Scientist: The target is a winged helix-turn-helix transcriptional regulator from a Candidatus Woesearchaeota archaeon.

Target sequence: MINIFGKLLDRVSNLRVRVLNKRLRFEFASIRQEFEEHLQAINENTNEIASNYEYTCELESKLDKLSERVEQIQMHLTESGVSITKRDKFDVKRLNRREQEVFLVIYTLEEEKGSVTYSDIAAKLNISEHLASSYVTSLIEKGVPIMKRYVHSKPYLRLDPEFKTLQTKENILQLSLQEFGF

Starting minibinder: GIQENQAKVAAKLQIVADLIEEAKAADGGTAVKILSKINKTMFEIIVLLPQIRLDQREQARRNQ

The predicted pose of the binder on its target:
């Protein structure tokens, strides 16, 4: 009787171990398969990211070449005595690479939302609000007509509508790929 | 997404190239009007390119 109970407990224990082993092997195989699938997706995403980057560089190169041709047309018209700009109202300085990026973010956000906060700029550029405020100050110092309106003690930024029109039609900031860095 | 905006940029670049050829053939008054349209289209490209670059940075971050 004692030997029979001992053999029964050994059989139950062995069956539990074998079931646990099969379950563990299945779970490890499942984990390995998920890991391999994630690695494959990462590799495919990496290749797509590289391809999209190269195509963007090609588009930027084409824009640079067209910008040079446009500049030649402007120079030709100026030499012929044709007035092609009305910059007298805005005295703007050349923006550096980061300032141009901040300006374009402000422009885009204003077109989408009607006004822009420092939080909006910070989130879009993945920078602190303090740094975003510093860039806005730099733009204002360089003559970009950014207007502040306070709503409940919070500043909302807008671009002067006439300035936006001149930038759109005449490129008054002289934005170009040579100063537009990534 | 990124590819859609890249296609918009490519299309606008072709529009600018066509307008440049039109401006070369035009008189001074007409050329100024065409130049304004060129500048408008080029500004649209300049707005789109940073969006593409920011989206590419976010895509790269998510792939980590």
């Amino acid at each position: 009787m004692i030997n029979i109970f001992g053999k029964l407990l050994d059989r139950v224990s062995n069956l539990r171990v074998r079931v646990l082993n099969k379950r563990l092997r299945f779970e490890f195989a499942s984990i390995r398969q998920e890991f391999e699938e994630h690695l494959q997706a990462i590799n495919e995403n990496t290749n797509e990211i590289a391809s999209n980057y190269e195509y963007t560089c090609e588009l930027e190169s084409k824009l640079d070449k067209l910008s040079e041709r446009v500049e030649q047309i402007q120079m030709h018209l100026t030499e012929s005595g044709v007035s092609i700009t009305k910059r007298d109202k805005f005295d703007v300085k050349r923006l550096n690479r980061r300032e141009q990026e901040v300006f374009l973010v402000i422009y885009t956000l204003e077109e989408e939302k009607g006004s822009v906060t420092y939080s909006d700029i910070a989130a879009k550029l993945n920078i602190s609000e303090h740094l975003a405020s510093s860039y806005v100050t730099s733009l204002i110092e360089k003559g970009v007509p950014i207007m502040k309106r306070y709503v409940h003690s919070k500043p909302y930024l807008r671009l002067d509508p006439e300035f936006k029109t001149l930038q759109t039609k005449e490129n008054i900031l002289q934005l170009s790929l040579q100063e537009f860095g990534f | 997404g990124i590819q859609e905006n890249q296609a918009k940029v490519a299309a606008k670049l072709q529009i600018v190239a066509d307008l440049i050829e039109e401006a070369k053939a035009a008189d001074g008054g007409t050329a100024v009007k065409i130049l304004s349209k060129i500048n408008k289209t080029m500004f649209e490209i300049i707005v789109l390119l940073p969006q593409i670059r920011l989206d590419q940075r976010e895509q790269a971050r998510r792939n980590q």

Colleague: All structures and binding effects here are computed predictions, not measurements.

Scientist: In the binder's second helix, I45 touches target L63 and L49 touches target E60. Is I45F/L49K favourable or unfavourable for binding?

Colleague: Strongly unfavourable, as predicted. F45 keeps the L63 contact, while K49 reaches target F180 to F182 and sits near target R97. Binder R53 loses its salt bridge to E60. Charge repulsion may contribute, but neither edit is isolated.

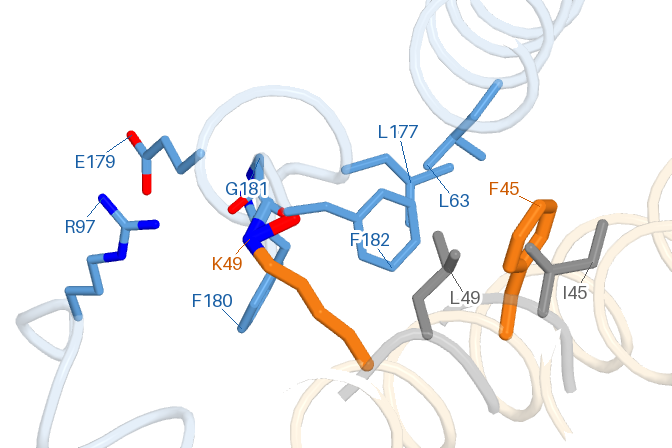
I45F/L49K near target L63, R97 and F180, with old side chains gray, new ones orange and target residues blue. The close-ups each come from a single predicted structure, whose polar contacts are dashed; some don't hold up in repeat predictions, and the text doesn't count them.

Scientist: If L49F alone went in, beside target E60, would the complex be more or less stable?

Colleague: About equally stable in the model. F49 adds target T56, L59, L63 and L177, so extra contacts need not bring a gain.

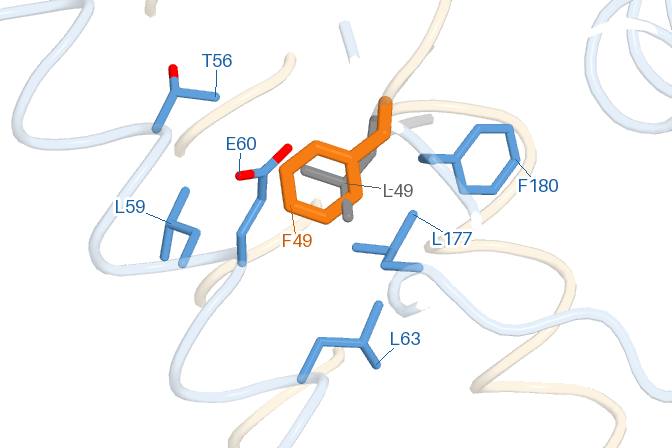
L49F among target T56, L59, E60 and L63.

Scientist: Binder I46 touches target L104 and L175, and P50 touches target L104 and F182. Is complex formation favoured or disfavoured by I46K/P50F?

Colleague: Predicted to be favoured, making this the running best. K46 hydrogen-bonds to L175's backbone, and F50 adds target E101 and V105. Replacing proline may also steady the helix, though either edit could be responsible.

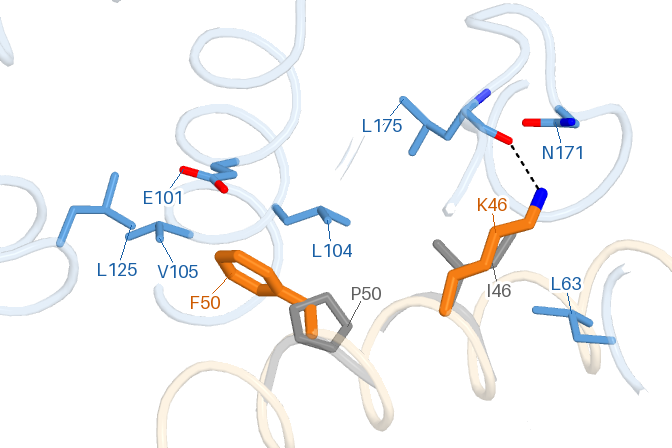
I46K/P50F with target E101, L104, V105 and L175.

Scientist: A23, in the binder's first helix, grazes target I73. How's binding affected by A23M?

Colleague: It isn't, really, by prediction. Methionine rests against I73, apparently adding little, so alanine stays.

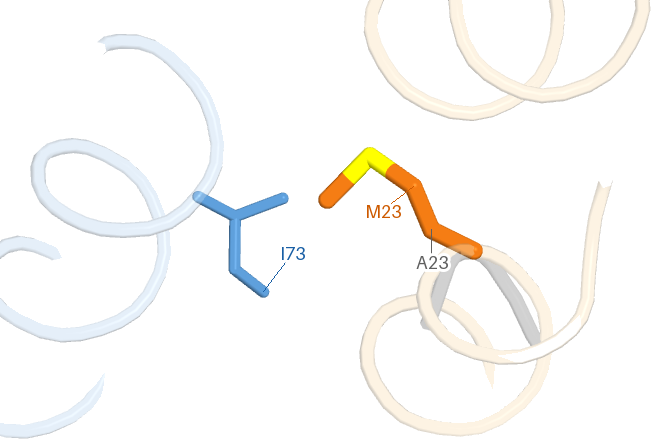
A23M beside target I73.

Scientist: Binder I45 meets target L63, and Q51 brushes target T108. Quick check on I45Y/Q51H: gain, loss, or wash?

Colleague: A predicted loss. Both new residues touch those same partners, but the binder shifts and its L13 leaves target L59 and L63. A ring at 45 may be too bulky, though neither aromatic edit there comes alone.

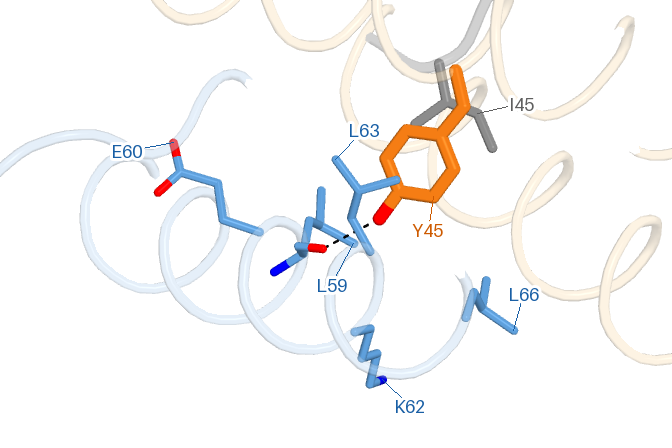
I45Y near target L59, L63 and L66.

Scientist: Binder S36 skims target K169, while F43 nestles among target L104, Y107, Q167, T168 and L175. Is S36T/F43Y favourable or unfavourable?

Colleague: Unfavourable in the model. T36 contacts K169, but Y43 loses both leucines. Its hydroxyl may suit that greasy patch poorly.

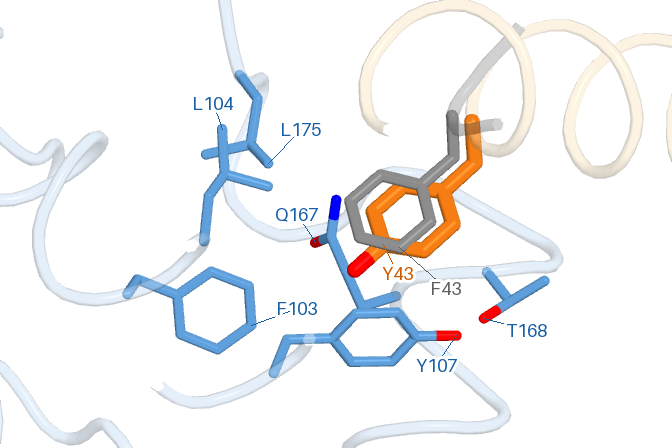
F43Y among target L104, Y107 and L175.

Scientist: Binder K40 touches target T168, and their backbones hydrogen-bond. Would K40E make the complex more or less stable?

Colleague: More stable, by prediction, so it joins the running best. E40 keeps the same contacts, which leaves the gain unexplained. Perhaps a negative charge suits nearby target K169.

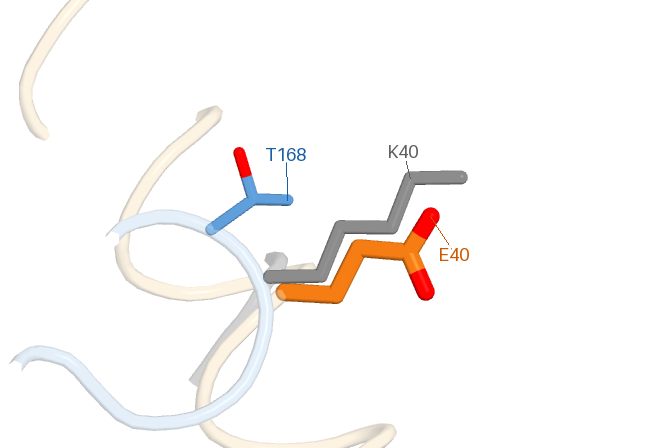
K40E beside target T168.

Scientist: Binder S36 grazes target K169. Q56 touches target Y53 and hydrogen-bonds to target T56 and N52's backbone. Does S36E/Q56F favour or disfavour complex formation?

Colleague: It's predicted to favour it, and both edits carry forward. E36 lies against K169, while F56 contacts target N52, Y53, T56 and F180. Charge attraction and aromatic packing may together outweigh the lost hydrogen bonds.

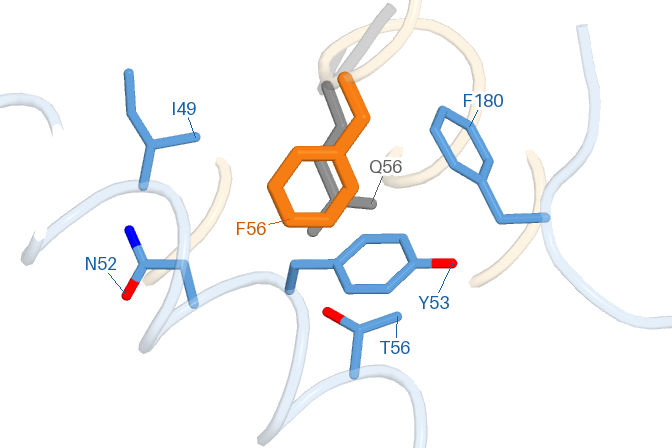
Q56F among target N52, Y53, T56 and F180.

Scientist: With binder E36 against target K169, how's binding affected by E36D?

Colleague: Negatively, in the prediction. Aspartate keeps the charge but hardly reaches K169, suggesting that length matters here.

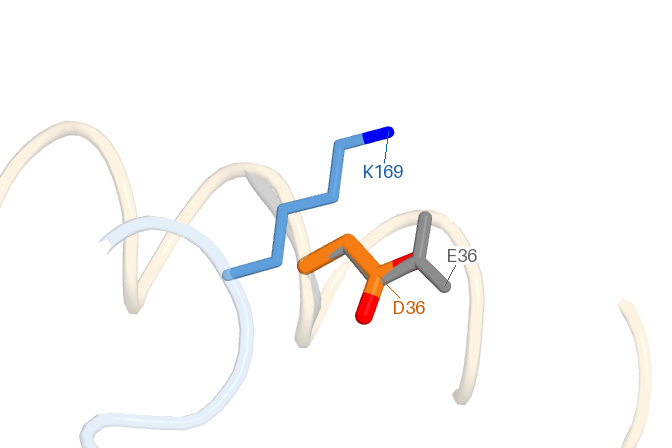
E36D beside target K169.

Scientist: Binder F43 occupies the patch around target Y107. R57 forms a salt bridge with target E101, near target R97 and R98. Is F43W/R57V a gain, loss, or wash?

Colleague: A computed loss. W43 keeps its neighbours and hydrogen-bonds to Y107, but V57 has no lasting contact. Losing the salt bridge may cost more than relieving repulsion saves, although tryptophan could also be responsible.

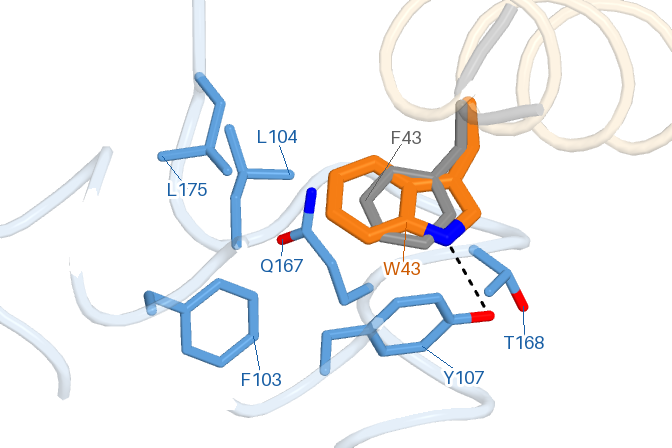
F43W among target F103, L104, Y107 and L175.

Scientist: Binder A10 lightly brushes target Y55 and L59, and V47 touches target T108. Is A10E/V47I favourable or unfavourable?

Colleague: Neither; it looks neutral in the model. E10 gains a hydrogen bond to Y55 and a salt bridge to target K62, and I47 adds target Y107. The cost of shedding water may offset the polar bonds.

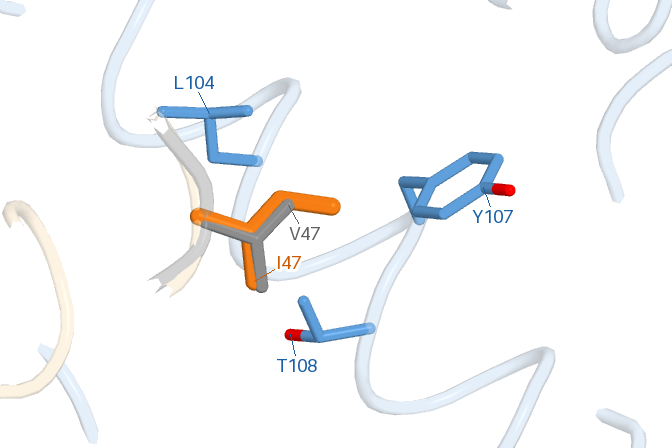
V47I near target L104, Y107 and T108.

Scientist: Binder Q6 lies against target Y55 and L59, hydrogen-bonding to target T56 and N52's backbone. With Q6W, is the complex more or less stable?

Colleague: Much less stable, as modelled. Tryptophan touches N52, Y55 and L59 but loses the hydrogen bonds, which probably anchor the first helix.

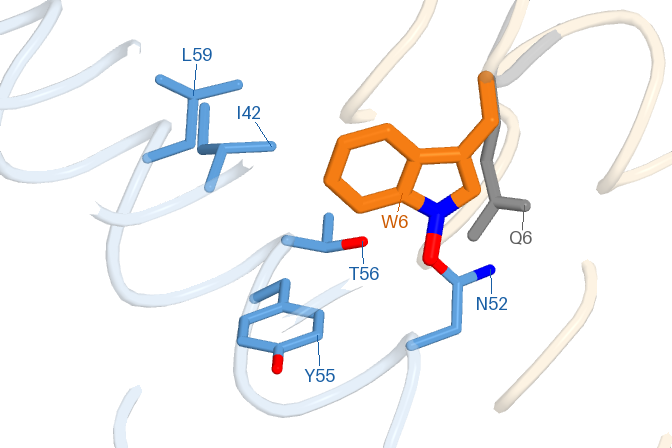
Q6W near target N52, Y55, T56 and L59, with the old binder laid onto the new pose.

Scientist: Binder E36 meets target K169, and M42 spans target L63, S67 and V70. Is complex formation favoured or disfavoured by E36Q/M42H?

Colleague: Heavily disfavoured, by prediction. Q36 scarcely reaches K169, and H42 hydrogen-bonds to S67 but loses V70. Lost charge attraction, poorer hydrophobic packing or both could explain it.

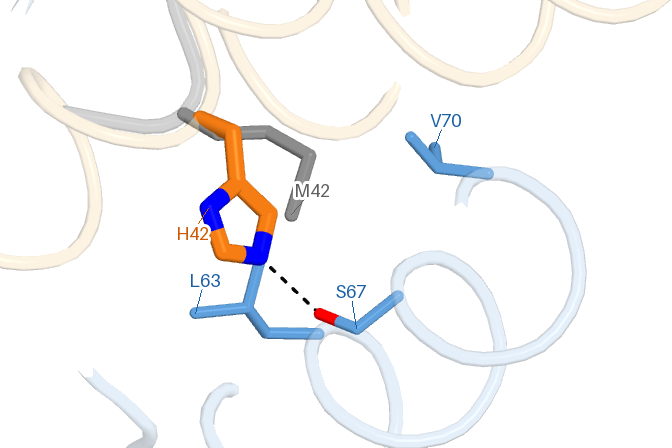
M42H with target L63, S67 and V70.

Scientist: Binder A10 skims target Y55 and L59, while K46 touches target L175 and bonds to its backbone. How's binding affected by A10E/K46R?

Colleague: Little change is predicted. E10 hydrogen-bonds to Y55, and R46 reproduces lysine's contacts, so either long, positive side chain seems to serve.

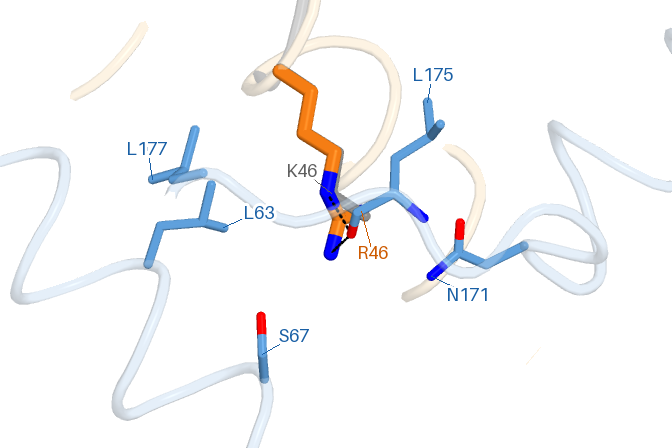
K46R near target N171, L175 and L177.

Scientist: Binder V47 rests on target T108. V47A: gain, loss, or wash?

Colleague: A large predicted loss. Alanine makes no steady target contact, suggesting that valine's small patch of packing matters greatly.

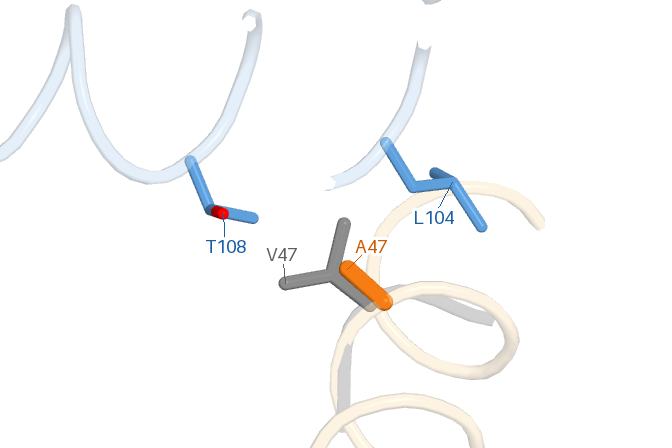
V47A near target L104 and T108.

Scientist: Binder A10 grazes target Y55 and L59, and A60 touches target F182. Is A10N/A60I favourable or unfavourable?

Colleague: Neither, according to the prediction. N10 settles against L59, while I60 trades F182 for a glancing contact with target I49. Both positions may be tolerant, or the effects may cancel.

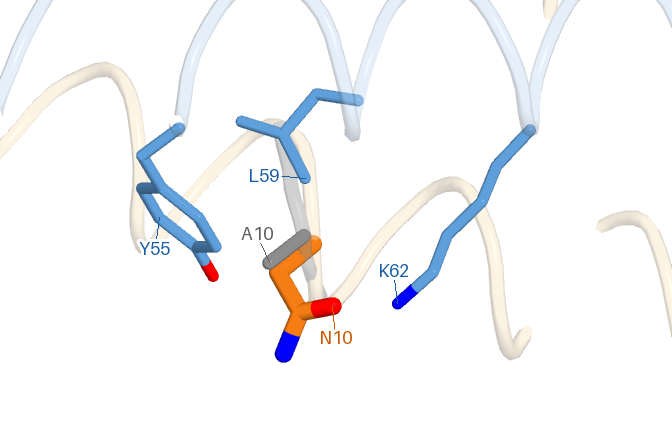
A10N near target Y55, L59 and K62.

Scientist: Binder M42 contacts target L63, S67 and V70. R53 pairs with target E60, bonds to target E179's backbone and touches target F180. Would M42H/R53L leave the complex more or less stable?

Colleague: Far less stable in the model. H42 again exchanges V70 for a hydrogen bond to S67. L53 touches target F180 and F182 but forfeits arginine's polar bonds. Both variants containing M42H fare badly, though neither isolates it.

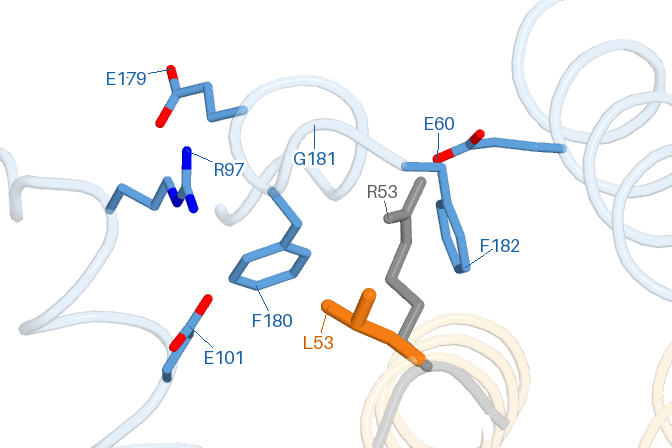
R53L among target E60, E179, F180 and F182.

Scientist: Binder N39 touches target K169 and E170, bonding to K169's backbone. F50 contacts target E101, L104, V105 and L125. Is complex formation favoured or disfavoured by N39R/F50W?

Colleague: Strongly disfavoured, as computed. R39 hydrogen-bonds to target Q74 instead, and W50 loses E101 and L125 while gaining target F180. Binder F43 and K46 also lose packing against target L175, so the larger residues may disturb the surrounding fit.

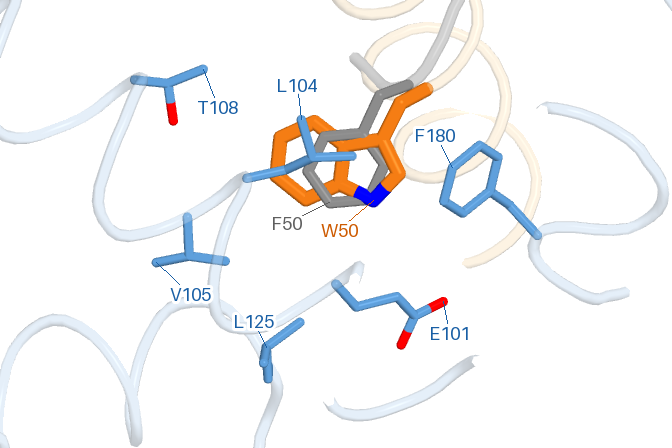
F50W among target E101, L104, V105, L125 and F180.

Scientist: Which design is best overall?

Colleague: The one carrying S36E/K40E/I46K/P50F/Q56F, which is predicted to be far better than the start, with a confidently modelled interface.

Final sequence: GIQENQAKVAAKLQIVADLIEEAKAADGGTAVKILEKINETMFEIKVLLFQIRLDFREQARRNQ

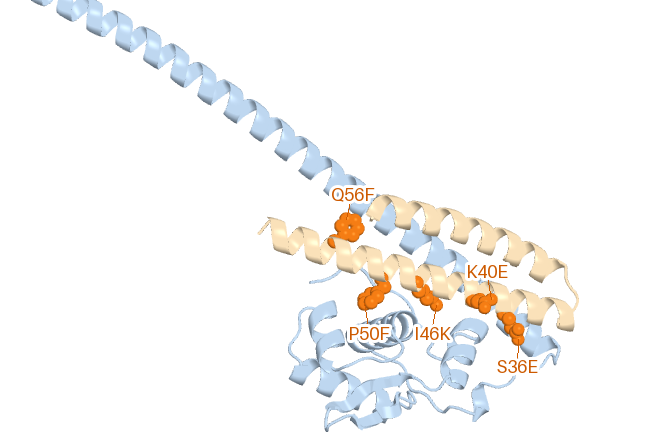
The final complex, with the target pale blue, the binder pale orange and side chains that differ from the start as orange spheres.

Scientist: So what does this target want from a binder?

Colleague: The predictions favour hydrophobic packing along the target helix from L59 to I73, supplied by binder L13, I20, M42 and I45. On the target patch around L104 and T108, they favour binder phenylalanines at 43 and 50, and valine or isoleucine at 47. Binder F56 adds packing by target Y53 and F180.

For the binder's polar contacts, they favour keeping Q6, N39, R53 and R57, with lysine or arginine at 46 and glutamates at 36 and 40, near target K169.

They argue against tryptophan at 6, aspartate at 36 and alanine at 47. Paired edits also cast doubt on aromatics at 45, histidine at 42, lysine at 49 and larger rings at 43 or 50. Extra contacts from positions 10, 23 and 49 bring no predicted gain.